Researcher: A tyrosine on a helix of our target, a membrane protein from Bacilli, lies against the light chain of an antibody Fv.

The target: MAPAFLKTGDLLDRYGESGGTFTSPIVDHKVIPFNKRGLPYPEGYQNYHQYRILQDITIENVKFGYDNLAYKDKFILDKLMKDYKFSLDDIATPQKGMIDLVFGSGGGIQIKLGTSVSWYEKLGLIKEIK

The starting Fv: VH: QVQLQESGPGLVKPSETLSLTCTVSGFDVGKNLWHWVRQAPGKGLEWLGVIRNGGLVEYNTPFTSRLTISVDTSKNQFSLKLSSVTAADTAVYYCARQERNRLLHWGQGTLVTVSS VL: EIVLTQSPDFQSVTPKEKVTITCRASQSVGIDLHWYQQKPDQSPKLLIKHATTLLSGIPSRFSGSGSGTDFTLTINSLEAEDAATYYCQQSSDTPGTFGQGTKLEIK

Predicted starting complex, target first:
């Protein structure tokens, strides 16, 4: 896995709930086919979502989002960071790599976010567009 | 010293677009969260929407089809446009700056009357 | 949408008395509840953040209490300049809704 530099306007998609961390890039209007994502169950293709990056994913923008969280969300995120041993720096440094051949054909590009998609939304860093 | 000042036409005809600008001093408009709130005569405060750095907007549900909030970083301003206005849109309009998750700095407000 | 209900809508009060205003949320907002004062022909002014924290420059006769769904703004020993309308606002969820307001008048 290597650093993924997500910039304003970049597009990601995901099959699955926003509580997950794994996404795929949409480049030149091309989505990665479901069978190349290494997902364990074919019925999951129904839960498809697309996201747009709203601000460059940087420590400065993550901290700004964090400072503007509602108190309840800040408390929850602090506890998650403590319990699962990750930080705002991890949120600011998503990773990319190739999907291994476990389910389907594999071989697509995967982007692992530093926390769940739903937390990137709460931090104001992405929004769902589909 | 932080100052927010609303400006725009005080009278708008029905079915036209209400357009207001908030001029900001003391803070970078591109690095803060900015709200519009209105108050019909004799009524309470009604939250309209917010724009944050990076251009993300959120609108109160009744206004999603008519409301546009935007930022002009070169003039250090943010703006409100409300299309297809009726007499029900007559109100004092406030711009406000969010500090953390509350509205700390407010403009003085500007009355917009929707009338023929 | 989180609905905030204030009580009372209106209260006529004698100077030096204690005034209590309540705000009840339709679902928990934790401590993401703020109090504003609006005097006639003026913009709202933030008094209390996060249910209980008094802003700098606000007289100590103002205090806030509560968490979750039930909140109280208290004015100990009311003064004439406190005649205003008071609003609670939640910032737990979008849209950041306001209560309907409580108007205080001086007898």

How do they meet?

Modeller: All structures and effects on binding here come from computation, not experiment. Numbering runs sequentially along each chain. That tyrosine is Y71, and the light chain also meets its neighbors A70 and K72. The heavy chain covers target F64 and N68 and reaches target L54, Q55 and K127.

Researcher: What does heavy-chain L33I do in CDR-H1?

Modeller: Predicted binding is stronger, making this the incumbent, the best design so far and the base for further mutations. Both side chains rest against target F64 and N68. Isoleucine branches closer to the backbone and may fit more snugly, though the contacts show no difference.

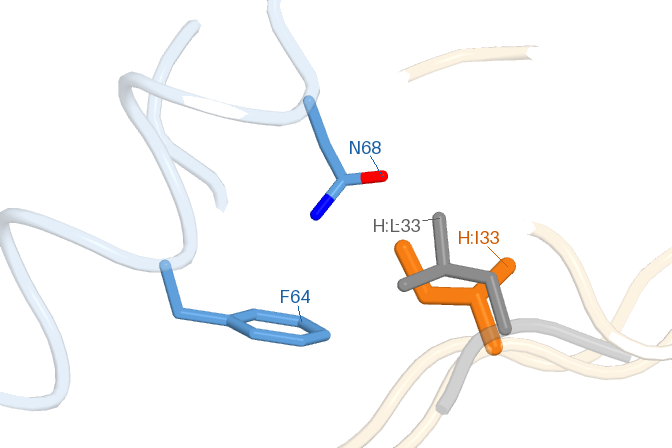
Heavy-chain L33I beside target F64 and N68, with the old side chain gray, the new one orange and target residues blue. Each close-up shows one of several predicted models, with close polar atoms joined by dashes; the text follows the consensus of the predictions, so the two can differ.

Researcher: And light-chain I31K with T94E?

Modeller: The pair is inferior by the score. Light-chain I31 lies against target Y71, whereas the lysine finds no lasting partner, and the new glutamate only grazes target A70. Light-chain D32 also loses target A70. These losses may outweigh new backbone hydrogen bonds to target L69 and Y71.

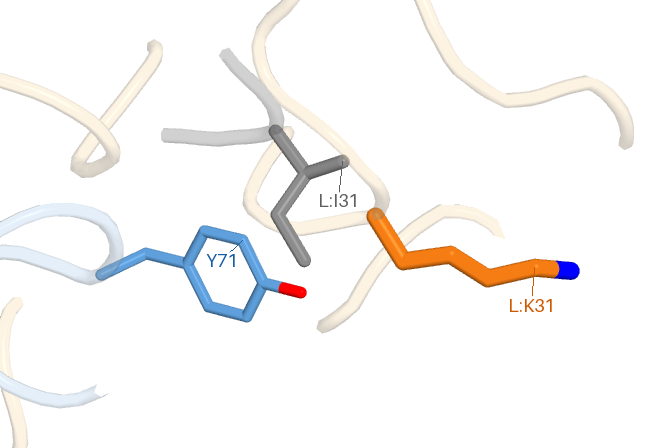
Light-chain I31K with target Y71.

Researcher: What about light-chain S91D alone, in CDR-L3?

Modeller: It is computed to be unfavorable. Serine and aspartate both merely brush target A70. Although the light-chain S92 backbone gains a hydrogen bond to target K72, the added carboxylate has no partner on the target and may lose water without compensation.

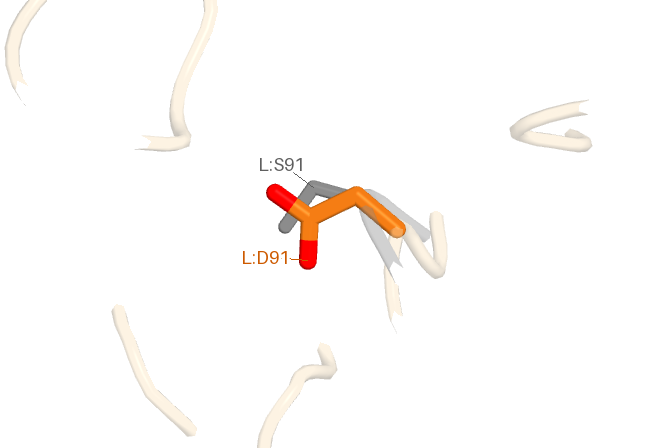
Light-chain S91D, with no target residue near enough to draw.

Researcher: How do heavy-chain L56Y and light-chain S92D fare?

Modeller: Predicted binding is weaker. The tyrosine keeps leucine's contact with target K127, hydrogen-bonds to it and reaches target L54. The aspartate forms a salt bridge with target K72, but light-chain D93 loses its own, so that charge pair seems to be traded rather than added.

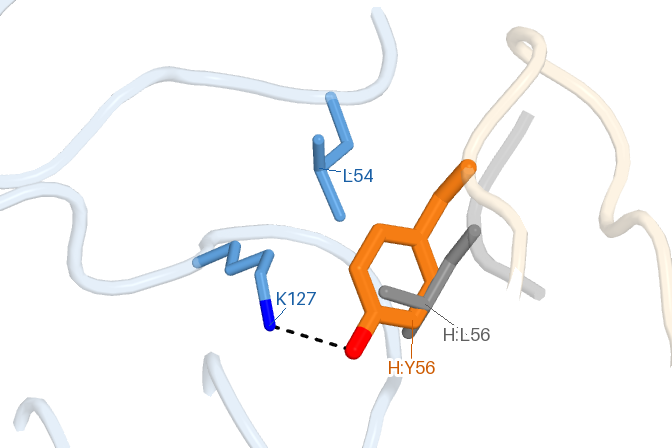
Heavy-chain L56Y with target L54 and K127.

Researcher: Take heavy-chain N53Y with Q98L.

Modeller: By the score, that variant is inferior. Tyrosine still lies against target Q55 and F64 but lacks asparagine's hydrogen bond to Q55. Leucine cannot reproduce glutamine's hydrogen bond to target N68, and heavy-chain I33 loses N68 too, while heavy-chain N101 moves against it. Leaving these target amides without their partners is a plausible cost.

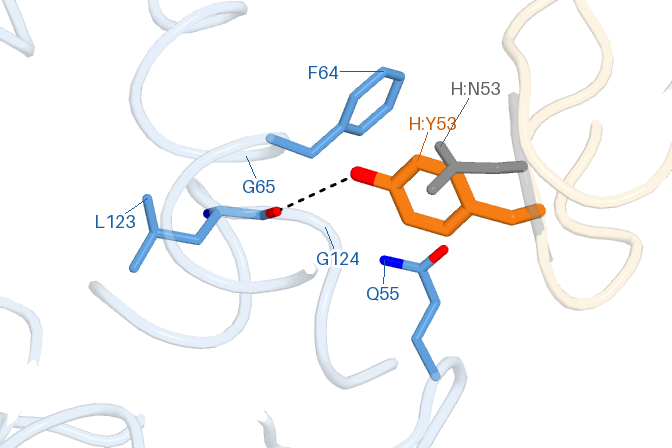
Heavy-chain N53Y among target Q55, F64, G65, L123 and G124.

Researcher: What comes of light-chain D93E with G96F?

Modeller: The pair is computed to be favorable, and both join the incumbent. Glutamate preserves the salt bridge to target K72 on a longer side chain. Phenylalanine, like the glycine, has no persistent target contact, though it might brace nearby loops; heavy-chain N101 now meets target A70. Neither mutation can be credited alone.

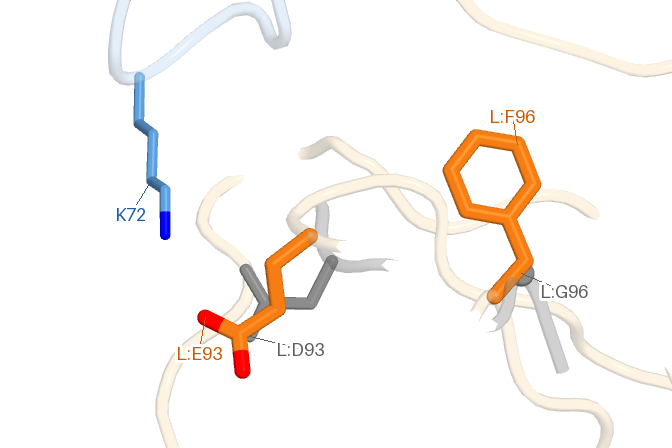
Light-chain D93E and G96F with target K72.

Researcher: And heavy-chain I33T with G54N?

Modeller: Predicted binding is far weaker. The smaller, more polar threonine only skims target F64 and leaves target N68. Asparagine contacts target L54 and Q55 more fully than glycine and hydrogen-bonds to the target G124 backbone. That apparently cannot offset the lost packing, plus the lost hydrogen bonds from heavy-chain N53 and Q98 to target Q55 and N68.

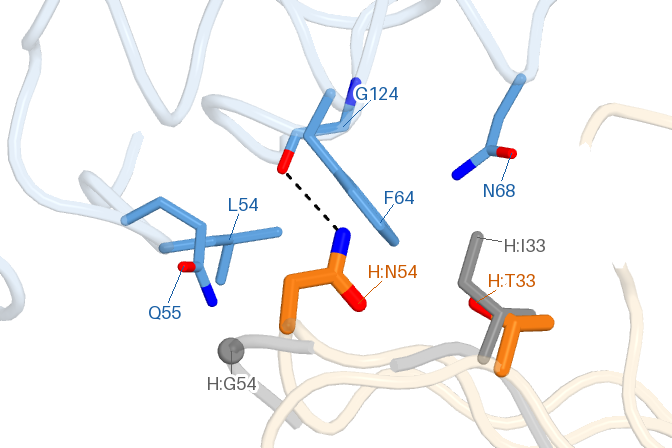
Heavy-chain G54N and I33T with target L54, Q55, F64, N68 and G124.

Researcher: What happens with heavy-chain I33D and light-chain S92E?

Modeller: This trial is computed to be strongly unfavorable. No reliable bound arrangement emerges, so the new contacts are unknown. In the incumbent, the isoleucine touches target F64 and N68, and the serine hydrogen-bonds to target K72. Burying a carboxylate against a phenyl ring is a likely problem.

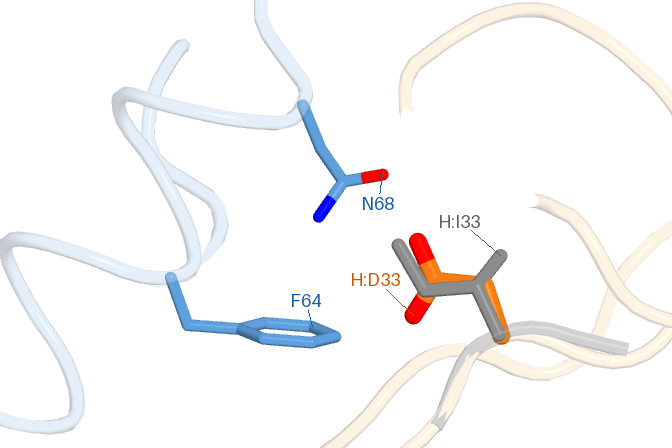
Heavy-chain I33D laid onto the incumbent's pose, with target F64 and N68.

Researcher: How about heavy-chain I33H with R100Q?

Modeller: It is inferior to the incumbent by the score. Histidine retains contact with target F64 and N68 but is more polar than isoleucine. In CDR-H3, glutamine keeps the backbone hydrogen bond to target N68 while giving up arginine's salt bridge to target D67. Either change could contribute.

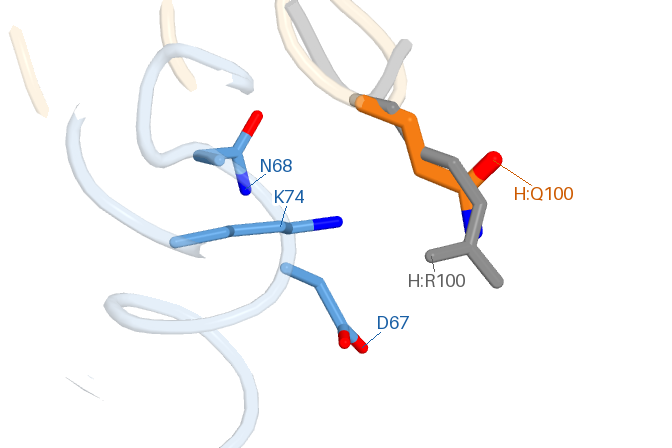
Heavy-chain R100Q with target D67, N68 and K74.

Researcher: Consider heavy-chain G54L with light-chain D32Q.

Modeller: Weaker binding is predicted. The leucine, like glycine, makes only glancing contact. In CDR-L1, glutamine stays against target Y71 but loses aspartate's hydrogen bond to that backbone and its contact with target A70. Heavy-chain N53 also leaves target F64, and new heavy-chain hydrogen bonds to target Q55, K122 and G124 seem insufficient compensation.

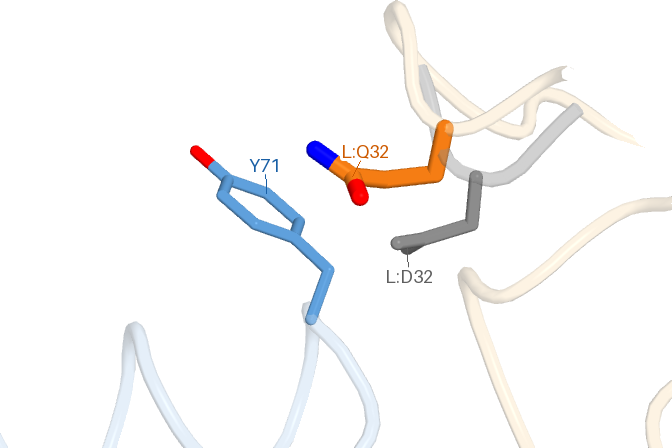
Light-chain D32Q with target Y71, the old binder laid onto the new pose.

Researcher: And heavy-chain R100I with light-chain D32Y?

Modeller: The result is far inferior by the score, and the Fv sits differently. Isoleucine lies against target K63 and Y66, with a backbone hydrogen bond replacing the salt bridge to target D67. Tyrosine abandons target A70 and Y71 for a hydrogen bond to target D78. Its ring may be too bulky for the original arrangement.

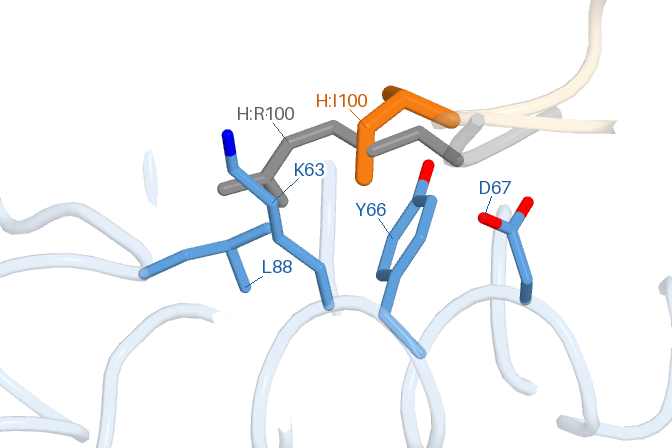
Heavy-chain R100I with target K63, Y66, D67 and L88, the old binder laid onto the new pose.

Researcher: What do light-chain D32R and S92I give?

Modeller: Much weaker predicted binding, with no dependable placement of the Fv. The incumbent's aspartate and serine hydrogen-bond to the target Y71 backbone and to target K72, respectively. Arginine reverses the charge near that lysine and isoleucine removes a hydroxyl, so both plausibly mismatch this patch.

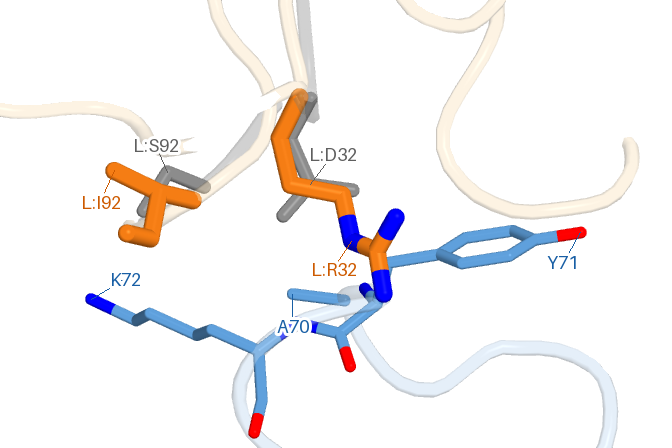
Light-chain D32R and S92I laid onto the incumbent's pose, with target A70, Y71 and K72.

Researcher: Take heavy-chain N53P with R100K.

Modeller: This pair is superior by the score and is carried forward. Proline stays against target Q55 and F64 without the hydrogen bond, perhaps stiffening CDR-H2. Lysine keeps the backbone bond to target N68, and heavy-chain N101 adds one while leaving target A70. The salt bridge to target D67 disappears, but so does arginine's closeness to the positive target K74, which may ease repulsion.

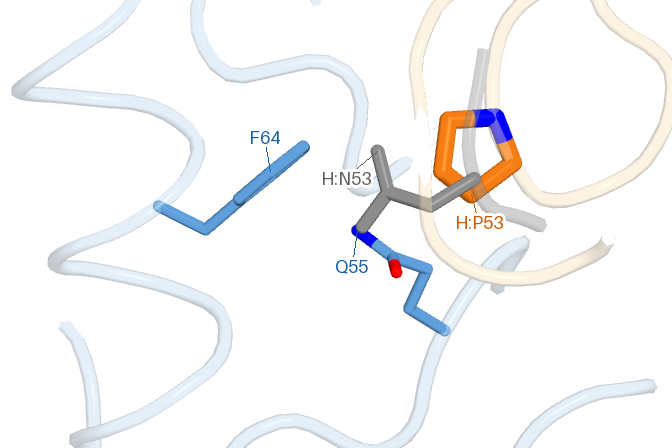
Heavy-chain N53P with target Q55 and F64.

Researcher: What about heavy-chain R102V with light-chain I31K?

Modeller: Predicted binding is stronger, so both enter the incumbent. Neither arginine nor valine holds a target contact. The lysine lies against target Y71 as isoleucine does, unlike in its earlier trial, and its long cationic side chain can suit an aromatic ring. Yet light-chain D32 and S92 lose hydrogen bonds to target K72, and heavy-chain N101 leaves target L69. The contacts do not explain the gain.

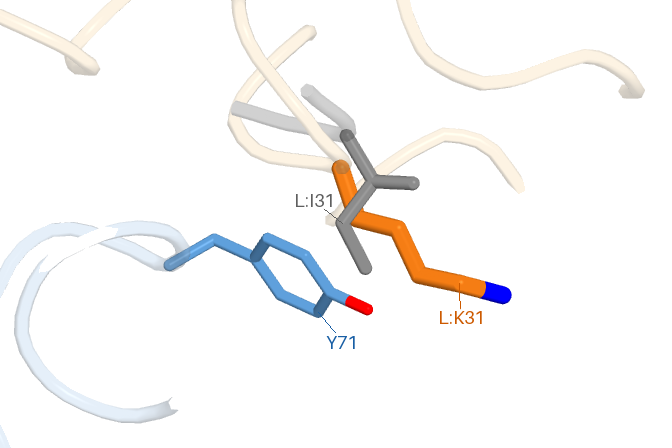
Light-chain I31K with target Y71.

Researcher: Which design is best overall?

Modeller: This incumbent, whose predicted binding is far stronger than the start's, with a confidently modelled interface. It carries heavy-chain L33I, N53P, R100K and R102V, and light-chain I31K, D93E and G96F.

Its sequence: VH: QVQLQESGPGLVKPSETLSLTCTVSGFDVGKNIWHWVRQAPGKGLEWLGVIRPGGLVEYNTPFTSRLTISVDTSKNQFSLKLSSVTAADTAVYYCARQEKNVLLHWGQGTLVTVSS VL: EIVLTQSPDFQSVTPKEKVTITCRASQSVGKDLHWYQQKPDQSPKLLIKHATTLLSGIPSRFSGSGSGTDFTLTINSLEAEDAATYYCQQSSETPFTFGQGTKLEIK

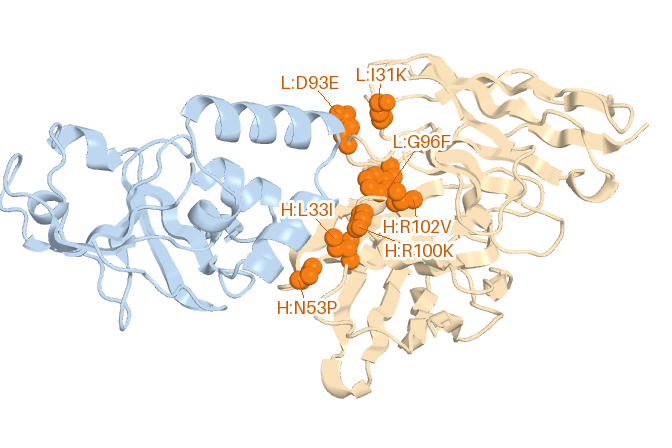
The final complex, target pale blue and binder pale orange, with side chains that differ from the start as orange spheres.

Researcher: What does this target want from a binder?

Modeller: The predictions favor nonpolar packing around target F64, from isoleucine at heavy-chain 33 and proline at 53, with heavy-chain L56 against target L54 and K127. They favor hydrogen bonds to target N68 from heavy-chain Q98 and the backbone of heavy-chain 100 and 101. On the light chain, they prefer a side chain at 31 that reaches target Y71, aspartate at 32 for that tyrosine's backbone, and an acid at 93 for target K72.

They disfavor polar residues at heavy-chain 33, replacing heavy-chain G54, larger residues at light-chain 32, and extra acids at light-chain 91 or 92. Only heavy-chain L33I and light-chain S91D appear alone, so the other preferences are inferences from paired mutations.